Interviewer: How does the starting design, a 67-residue minibinder, sit on its target, CbiX from Carboxydothermus?

Target sequence: MEKAVVLLAHGSRVAQAVEKFREVVGKLRERFPFRLEEAFMVRANPNLKEALLRLYQEGYQEIAVFPVFLFEGLHLVHDIPEEIDQLKAQYPDLKITVYKPLGEKEQFIEFLAAVLANEL

Starting binder: NKDKDKDKKLFKAFKELIEALFGEDSEIAKALLKEISESEEGQREFIKIFAELALAILIEELDDDDQ

Backbone model:
């Protein structure tokens, strides 16, 4: 089954921050067992809608969206659900799963703690 | 031996993170964990990439202007 993952970042006016995110996603893509793409909510391309439509046009009908925000905010409550609903209405065979933000996972905190302990 | 204990804790935390993010029984989590379990070197490299991702996210959140 063809599956794709979108890592959804917030985006930034600081080009170096966006470039760093793209670089790291690129490294991850080399080892990721599924199609992996980045997208941004604001201030960088592609935006979420563009990324999802491109993947759909390439034949991916099951797409997981993974928001890599630290904090929930209006994007998760309003903007992301609204965009997803619009796409599902236009493309009924498109399955989009939106996961909870990375920062809400206790396991993310534990992972960061383990990384720091390993470096010390 | 101490280095192996630290690696065990790090891999366990990473595995739990992947399972929490994608679901314990998800095809994505299973495929990802299988990919990284093929060697200890591969495990450490993948975890370092994910740690870099976490840092990139933190920098982006701190650098964002009015959100």
């Amino acid at each position: 089954m063809e599956k794709a993952v979108v890592l959804l970042a917030h985006g930034s006016r600081v080009a170096q921050a966006v470039e760093k995110f793209r670089e790291v996603v690129g490294k991850l893509r080399e080892r990721f067992p599924f199609r992996l793409e980045e997208a941004f909510m604001v201030r960088a391309n592609p935006n979420l809608k563009e990324a999802l439509l491109r993947l759909y046009q390439e034949g991916y009908q099951e797409i997981a969206v993974f928001p890599v925000f630290l904090f929930e905010g209006l994007h998760l409550v309003h903007d992301i659900p609204e965009e997803i609903d619009q796409l599902k209405a236009q493309y009924p065979d498109l399955k989009i799963t939106v996961y909870k933000p990375l920062g809400e996972k206790e396991q993310f905190i534990e992972f960061l703690a383990a990384v720091l302990a390993n470096e010390l | 031996n101490k280095d192996k204990d630290k690696d065990k804790k790090l891999f366990k935390a990473f595995k739990e993170l992947i399972e929490a993010l994608f679901g314990e029984d998800s095809e994505i989590a299973k495929a990802l964990l299988k990919e990284i379990s093929e060697s200890e070197e591969g495990q450490r490299e993948f975890i370092k990439i994910f740690a870099e991702l976490a840092l990139a996210i933190l920098i982006e959140e701190l650098d964002d202007d009015d959100q």

Designer: Three helices cover a broad hydrophobic surface. The first lies against target Leu102, Phe108 and Phe111, and the second against target Phe32 and Phe34. The third runs past target Leu28, Val24 and Phe21, ending in acidic residues near target Arg13 and Arg43. All structures and outcomes here come from computed predictions, not from measurements.

Interviewer: What happens with L53Y and D66N?

Designer: Binder Leu53 rests on target Phe21 and Val24, and Asp66 pairs with target Arg43. The predicted effect is negative. The variant has no reliable placement, so its contacts cannot explain why. Tyrosine may fit poorly in a leucine-sized space, though a charge is also lost. The starting design remains the parent, the one that receives further edits.

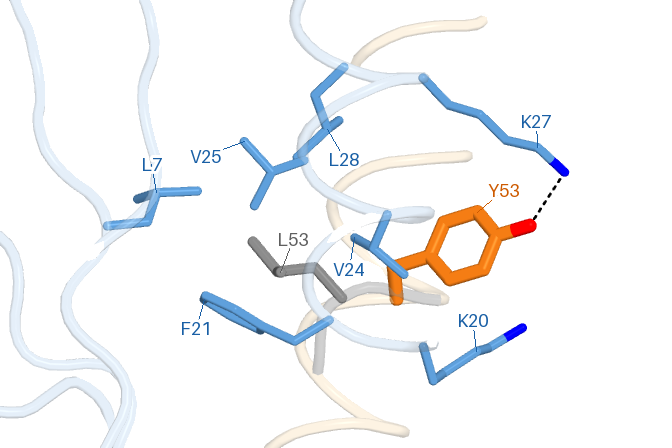
L53Y near target Phe21 and Val24, with the old side chain gray, the new one orange and target residues blue. Here and below, any dashes link polar atoms that lie close in one sampled model; the discussion ignores those that don't recur across predictions.

Interviewer: And L32I with D66K?

Designer: Binder Leu32 touches target Phe32, and Asp66 again starts paired with target Arg43. The prediction is essentially unchanged. Ile32 keeps its partner and adds target Pro33, while Lys66 finds none. The tail's salt bridge looks dispensable, which casts suspicion on L53Y in the previous variant.

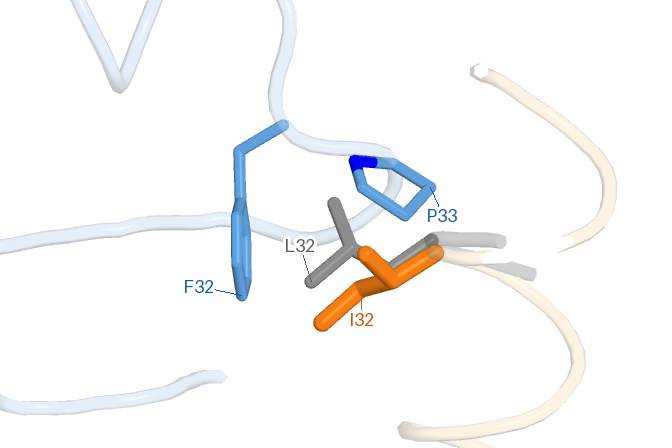
L32I beside target Phe32 and Pro33.

Interviewer: What about F22L, A31P and Q67Y?

Designer: Binder Phe22 grazes target Tyr99, Ala31 lies on target Pro33 and Phe34, and Gln67 brushes target His10 and Arg43. This variant comes out level in the prediction. Leu22 reaches target Phe66 and Tyr67 meets target His10, but Pro31 loses most of alanine's contact. Small gains and losses may cancel.

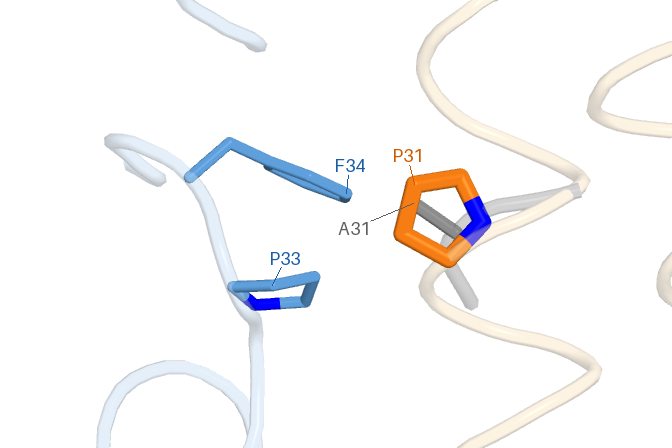
A31P beside target Pro33 and Phe34.

Interviewer: How do L17F and L21M fare?

Designer: Both sit in the first helix, Leu17 against target Gln107, Phe108 and Phe111, and Leu21 against target Phe66 and Leu102. There is a large predicted gain, and this becomes the parent. Phe17 lies among target Leu102, Phe108 and Phe111, while Met21 touches target Leu7 and Leu102. Neighbouring binder Phe22 now engages target Leu7 and Phe32. A larger ring and a flexible chain probably fill this hydrophobic surface better, though neither edit can be credited alone.

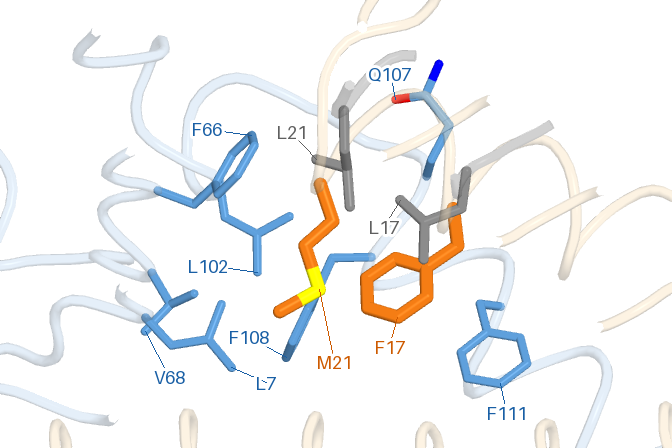
L17F and L21M among target Leu7, Leu102, Phe108 and Phe111.

Interviewer: What do F50M and D66W do?

Designer: Binder Phe50 spans target Leu28 and Phe111, while Asp66 now only skims target Arg13. The pair is predicted to weaken binding. Met50 keeps both partners and Trp66 has no lasting contact. Methionine may fill the space less fully than a ring, or an exposed tryptophan may be costly.

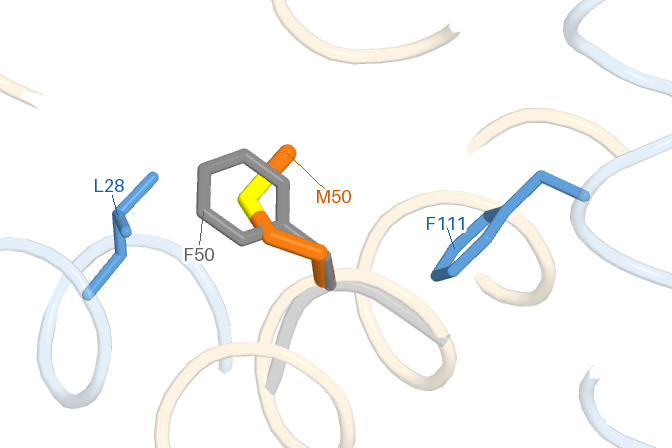
F50M with target Leu28 and Phe111.

Interviewer: Suppose the edits are F14Y and I57E.

Designer: Binder Phe14 leans on target Phe111, and Ile57 on target Phe21, Val68 and Leu70. The variant comes out far behind in the prediction, with no dependable bound arrangement. Burying glutamate's charge among nonpolar groups is a likely cause, although tyrosine's added hydroxyl could contribute.

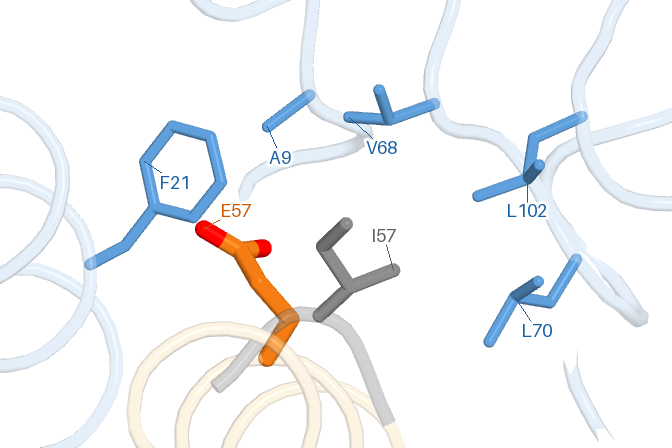
I57E, laid onto the parent's pose, near target Phe21, Val68 and Leu70.

Interviewer: What about F22Y with E45D?

Designer: Binder Phe22 sits among target Leu7, Phe32 and Phe66, and Glu45 forms a salt bridge with target Arg31. The predicted loss is large, and the binder's position becomes uncertain. The hydroxyl may lack a hydrogen-bond partner in that greasy site, and the shorter aspartate may reach the arginine poorly.

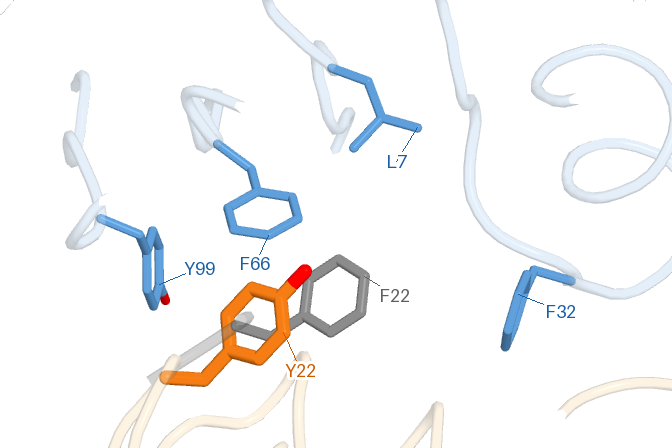
F22Y near target Leu7, Phe32, Phe66 and Tyr99.

Interviewer: And S26E, L55V and Q67M?

Designer: Binder Ser26 touches target Tyr99, Leu55 touches target Leu112, and Gln67 just reaches target Arg13. The predicted effect is positive, so all three edits carry forward. Met67 lies against target Arg13, while Glu26 and Val55 have no stable partners. Binder Glu24 gains contact with target Tyr99 and a hydrogen bond to the backbone of target Lys100, and binder Lys6 bonds to the backbone of target Ala117. The benefit may be partly indirect, through a resettled loop.

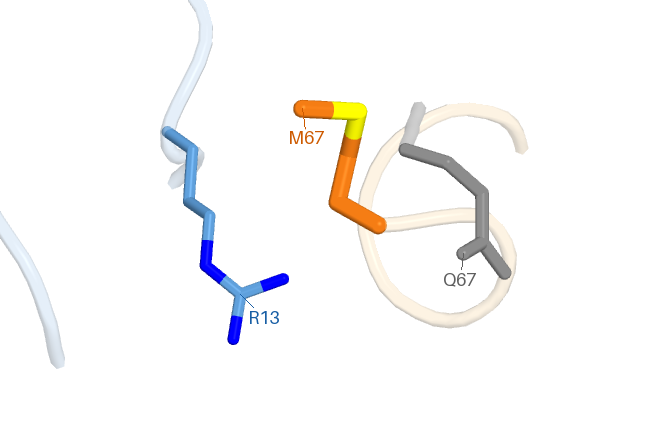
Q67M beside target Arg13.

Interviewer: Where do L33I, A54V and E60Y lead?

Designer: Binder Leu33 has no regular partner, Ala54 touches target Phe108 and Leu112, and Glu60 hydrogen-bonds to the backbone of target His10 and Gly11. Predicted binding hardly moves, and the parent stays. Ile33 remains unengaged and Val54 keeps only target Leu112. Tyr60 spreads over target Ala9, Gly11, Ser12, Phe21 and Phe40, perhaps merely trading hydrogen bonds for packing.

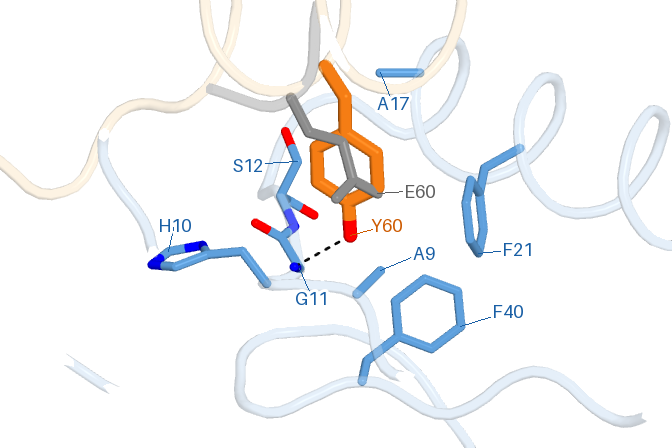
E60Y among target Ala9, Gly11, Ser12, Phe21 and Phe40.

Interviewer: What follows from A13Y and E26S?

Designer: Binder Ala13 lightly brushes target Glu110, Phe111 and Ala114, while Glu26 holds nothing on the target. The predicted effect is strongly negative. Tyr13 presses on target Glu110 and Ala114, Ser26 grazes target Tyr99, and the recently gained contacts of binder Glu24 and Lys6 disappear. Either the bulky ring or the return to serine could shift the binder.

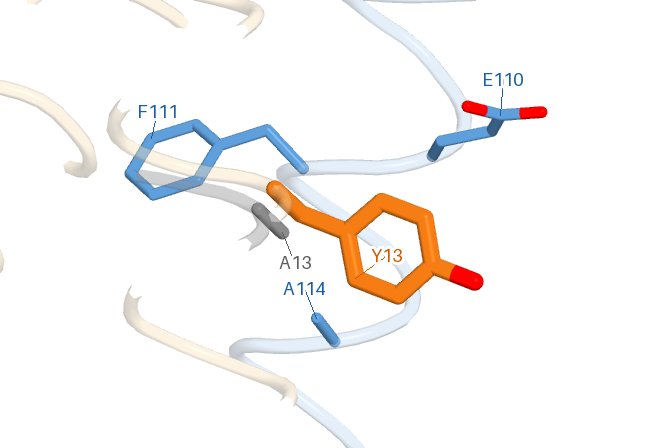
A13Y near target Glu110, Phe111 and Ala114.

Interviewer: And A13Y with E16R and L62I?

Designer: Ala13 starts as before, binder Glu16 sits near the like-charged target Glu110, and Leu62 has no consistent contact. The prediction is about even with the parent. Tyr13 makes the same contacts, Arg16 skims target Gln107, and Ile62 stays free. Tyrosine can therefore be accommodated, which points toward E26S in the previous loss, unless removing the charge repulsion masks a cost here.

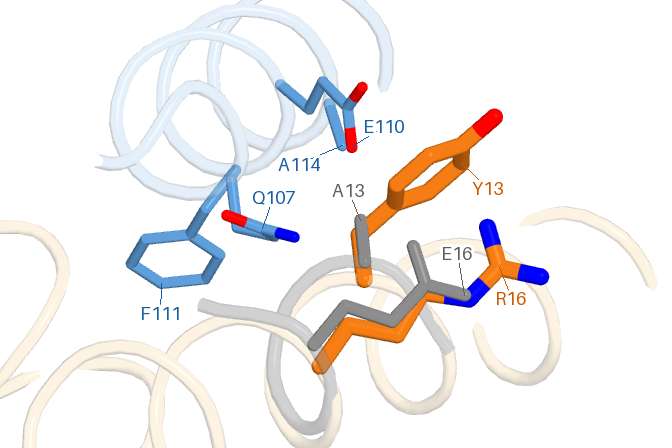
A13Y and E16R near target Gln107, Glu110 and Ala114.

Interviewer: How about E52I and A54W?

Designer: Binder Glu52 bridges to target Lys20 and Lys27 and touches target Val24, while Ala54 faces target Phe108 and Leu112. These edits are predicted to weaken binding greatly, leaving no trustworthy pose. Tryptophan is probably too large for a site that accepts valine, and isoleucine also gives up the salt bridges.

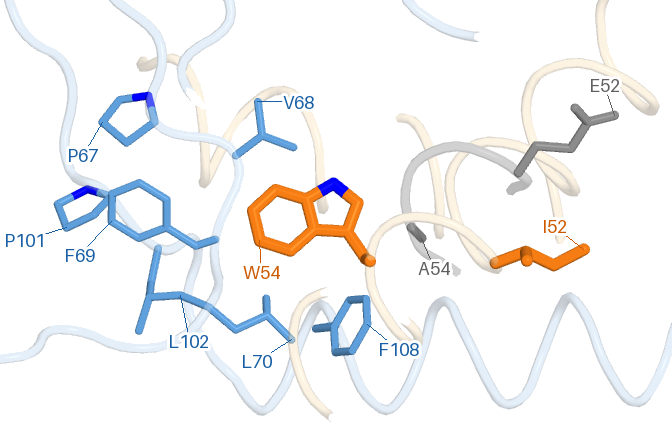
A54W and E52I, with target Val68, Leu70, Leu102 and Phe108.

Interviewer: What comes of D25W, F46Y and I57M?

Designer: Binder Asp25 pairs with target Lys3 and hydrogen-bonds to target Tyr99. Phe46 lies on target Leu28 and Arg31, and Ile57 on target Val68 and Leu70. The variant comes out behind in the prediction. Yet Trp25 covers target Lys3, Ala4, Val5 and Ala64, Tyr46 adds a bond to the backbone of target Arg31, and Met57 extends to target Phe69, Leu102 and Phe108. Losing aspartate's polar interactions may outweigh all that, but the contacts do not settle it.

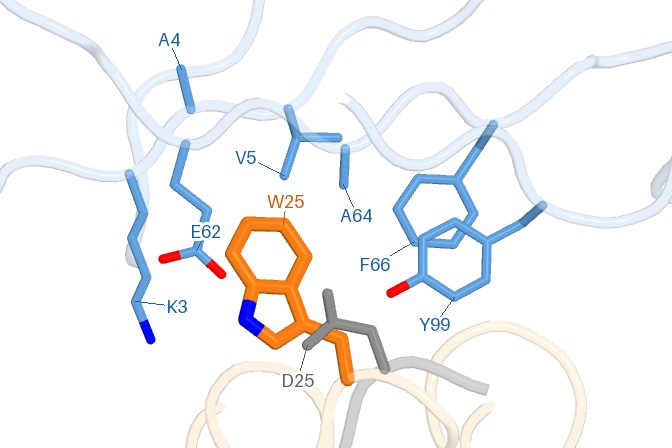
D25W near target Lys3, Val5, Ala64 and Tyr99.

Interviewer: And E24A with E45Q?

Designer: Binder Glu24 lies along target Tyr99 and Lys100, bonding to the latter's backbone, and Glu45 pairs with target Arg31. No real change is predicted. Ala24 retains target Tyr99, and Gln45 hydrogen-bonds to target Arg31. Neither charge appears essential, so Glu24's backbone bond is unlikely to explain the earlier gain alone.

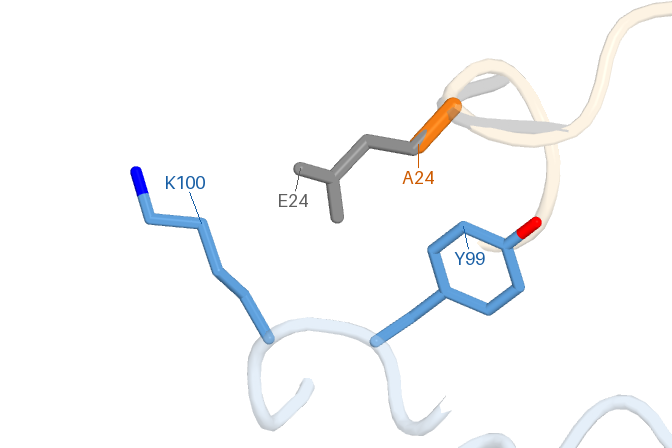
E24A beside target Tyr99 and Lys100.

Interviewer: What about K6Q, E24D and A54G?

Designer: Binder Lys6 bonds to the backbone of target Ala117, Glu24 meets target Tyr99 and Lys100, and Ala54 meets target Phe108 and Leu112. The predicted effect is neutral. Gln6 only brushes target Ala117 and Asn118, Asp24 keeps target Tyr99, and Gly54 scarcely reaches target Phe108. The lost contacts seem to contribute little.

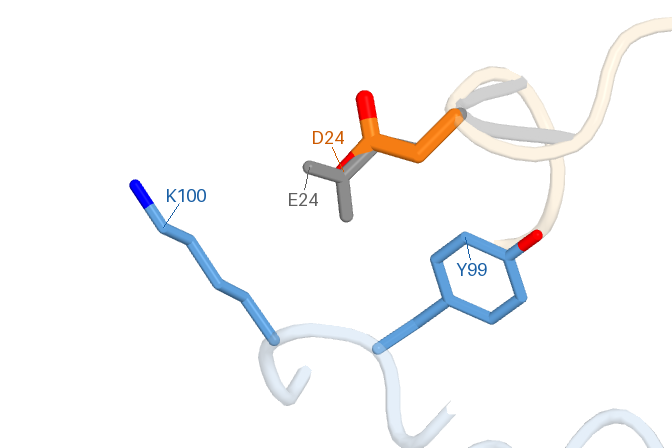
E24D beside target Tyr99 and Lys100.

Interviewer: How do E27Q, R44N and E45Q compare?

Designer: Binder Glu27 pairs with target Lys3, rests on target Phe34 and lies near target Glu62. Arg44 grazes target Asn118, and Glu45 pairs with target Arg31. The variant roughly ties with the parent in the prediction. Gln27 hydrogen-bonds to target Lys3 and keeps target Phe34, Asn44 is unengaged, and Gln45 rests on target Arg31. Neutral amides seem adequate here, perhaps helped by less repulsion from target Glu62.

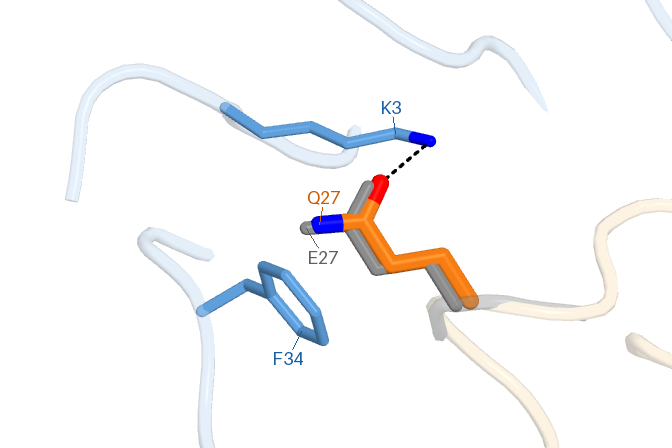
E27Q beside target Lys3 and Phe34.

Interviewer: Which design is best overall?

Designer: The parent carrying L17F, L21M, S26E, L55V and Q67M. It comes out far ahead of the start in the prediction, with a confidently modelled interface.

Its sequence: NKDKDKDKKLFKAFKEFIEAMFGEDEEIAKALLKEISESEEGQREFIKIFAELAVAILIEELDDDDM

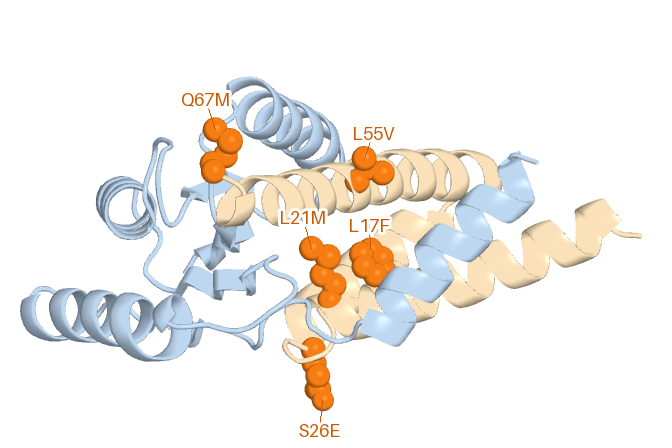
The whole final complex, with the target pale blue, the binder pale orange and side chains that differ from the start as orange spheres.

Interviewer: What does this target want from a binder?

Designer: The predictions favor a closely fitted hydrophobic core, though grouped edits make each position's role an inference. Binder Phe17 and Met21 together suit the patch around target Leu102 and Phe108, with Phe14 and Phe50 on target Phe111. Binder position 22 does best as a nonpolar residue near target Phe66. Along the third helix, the predictions favor Leu53 against target Phe21 and Val24, a small residue at 54, and Ile57 against target Val68 and Leu70.

Around that core, they favor keeping binder Asp25 and Glu52 opposite target lysines, and Glu26, Val55 and Met67 as a set. Binder positions 6, 24, 27 and 45 tolerate neutral replacements. They disfavor variants that put charge or hydroxyl groups into the core or great bulk at 54, and extra contacts alone do not ensure stronger predicted binding.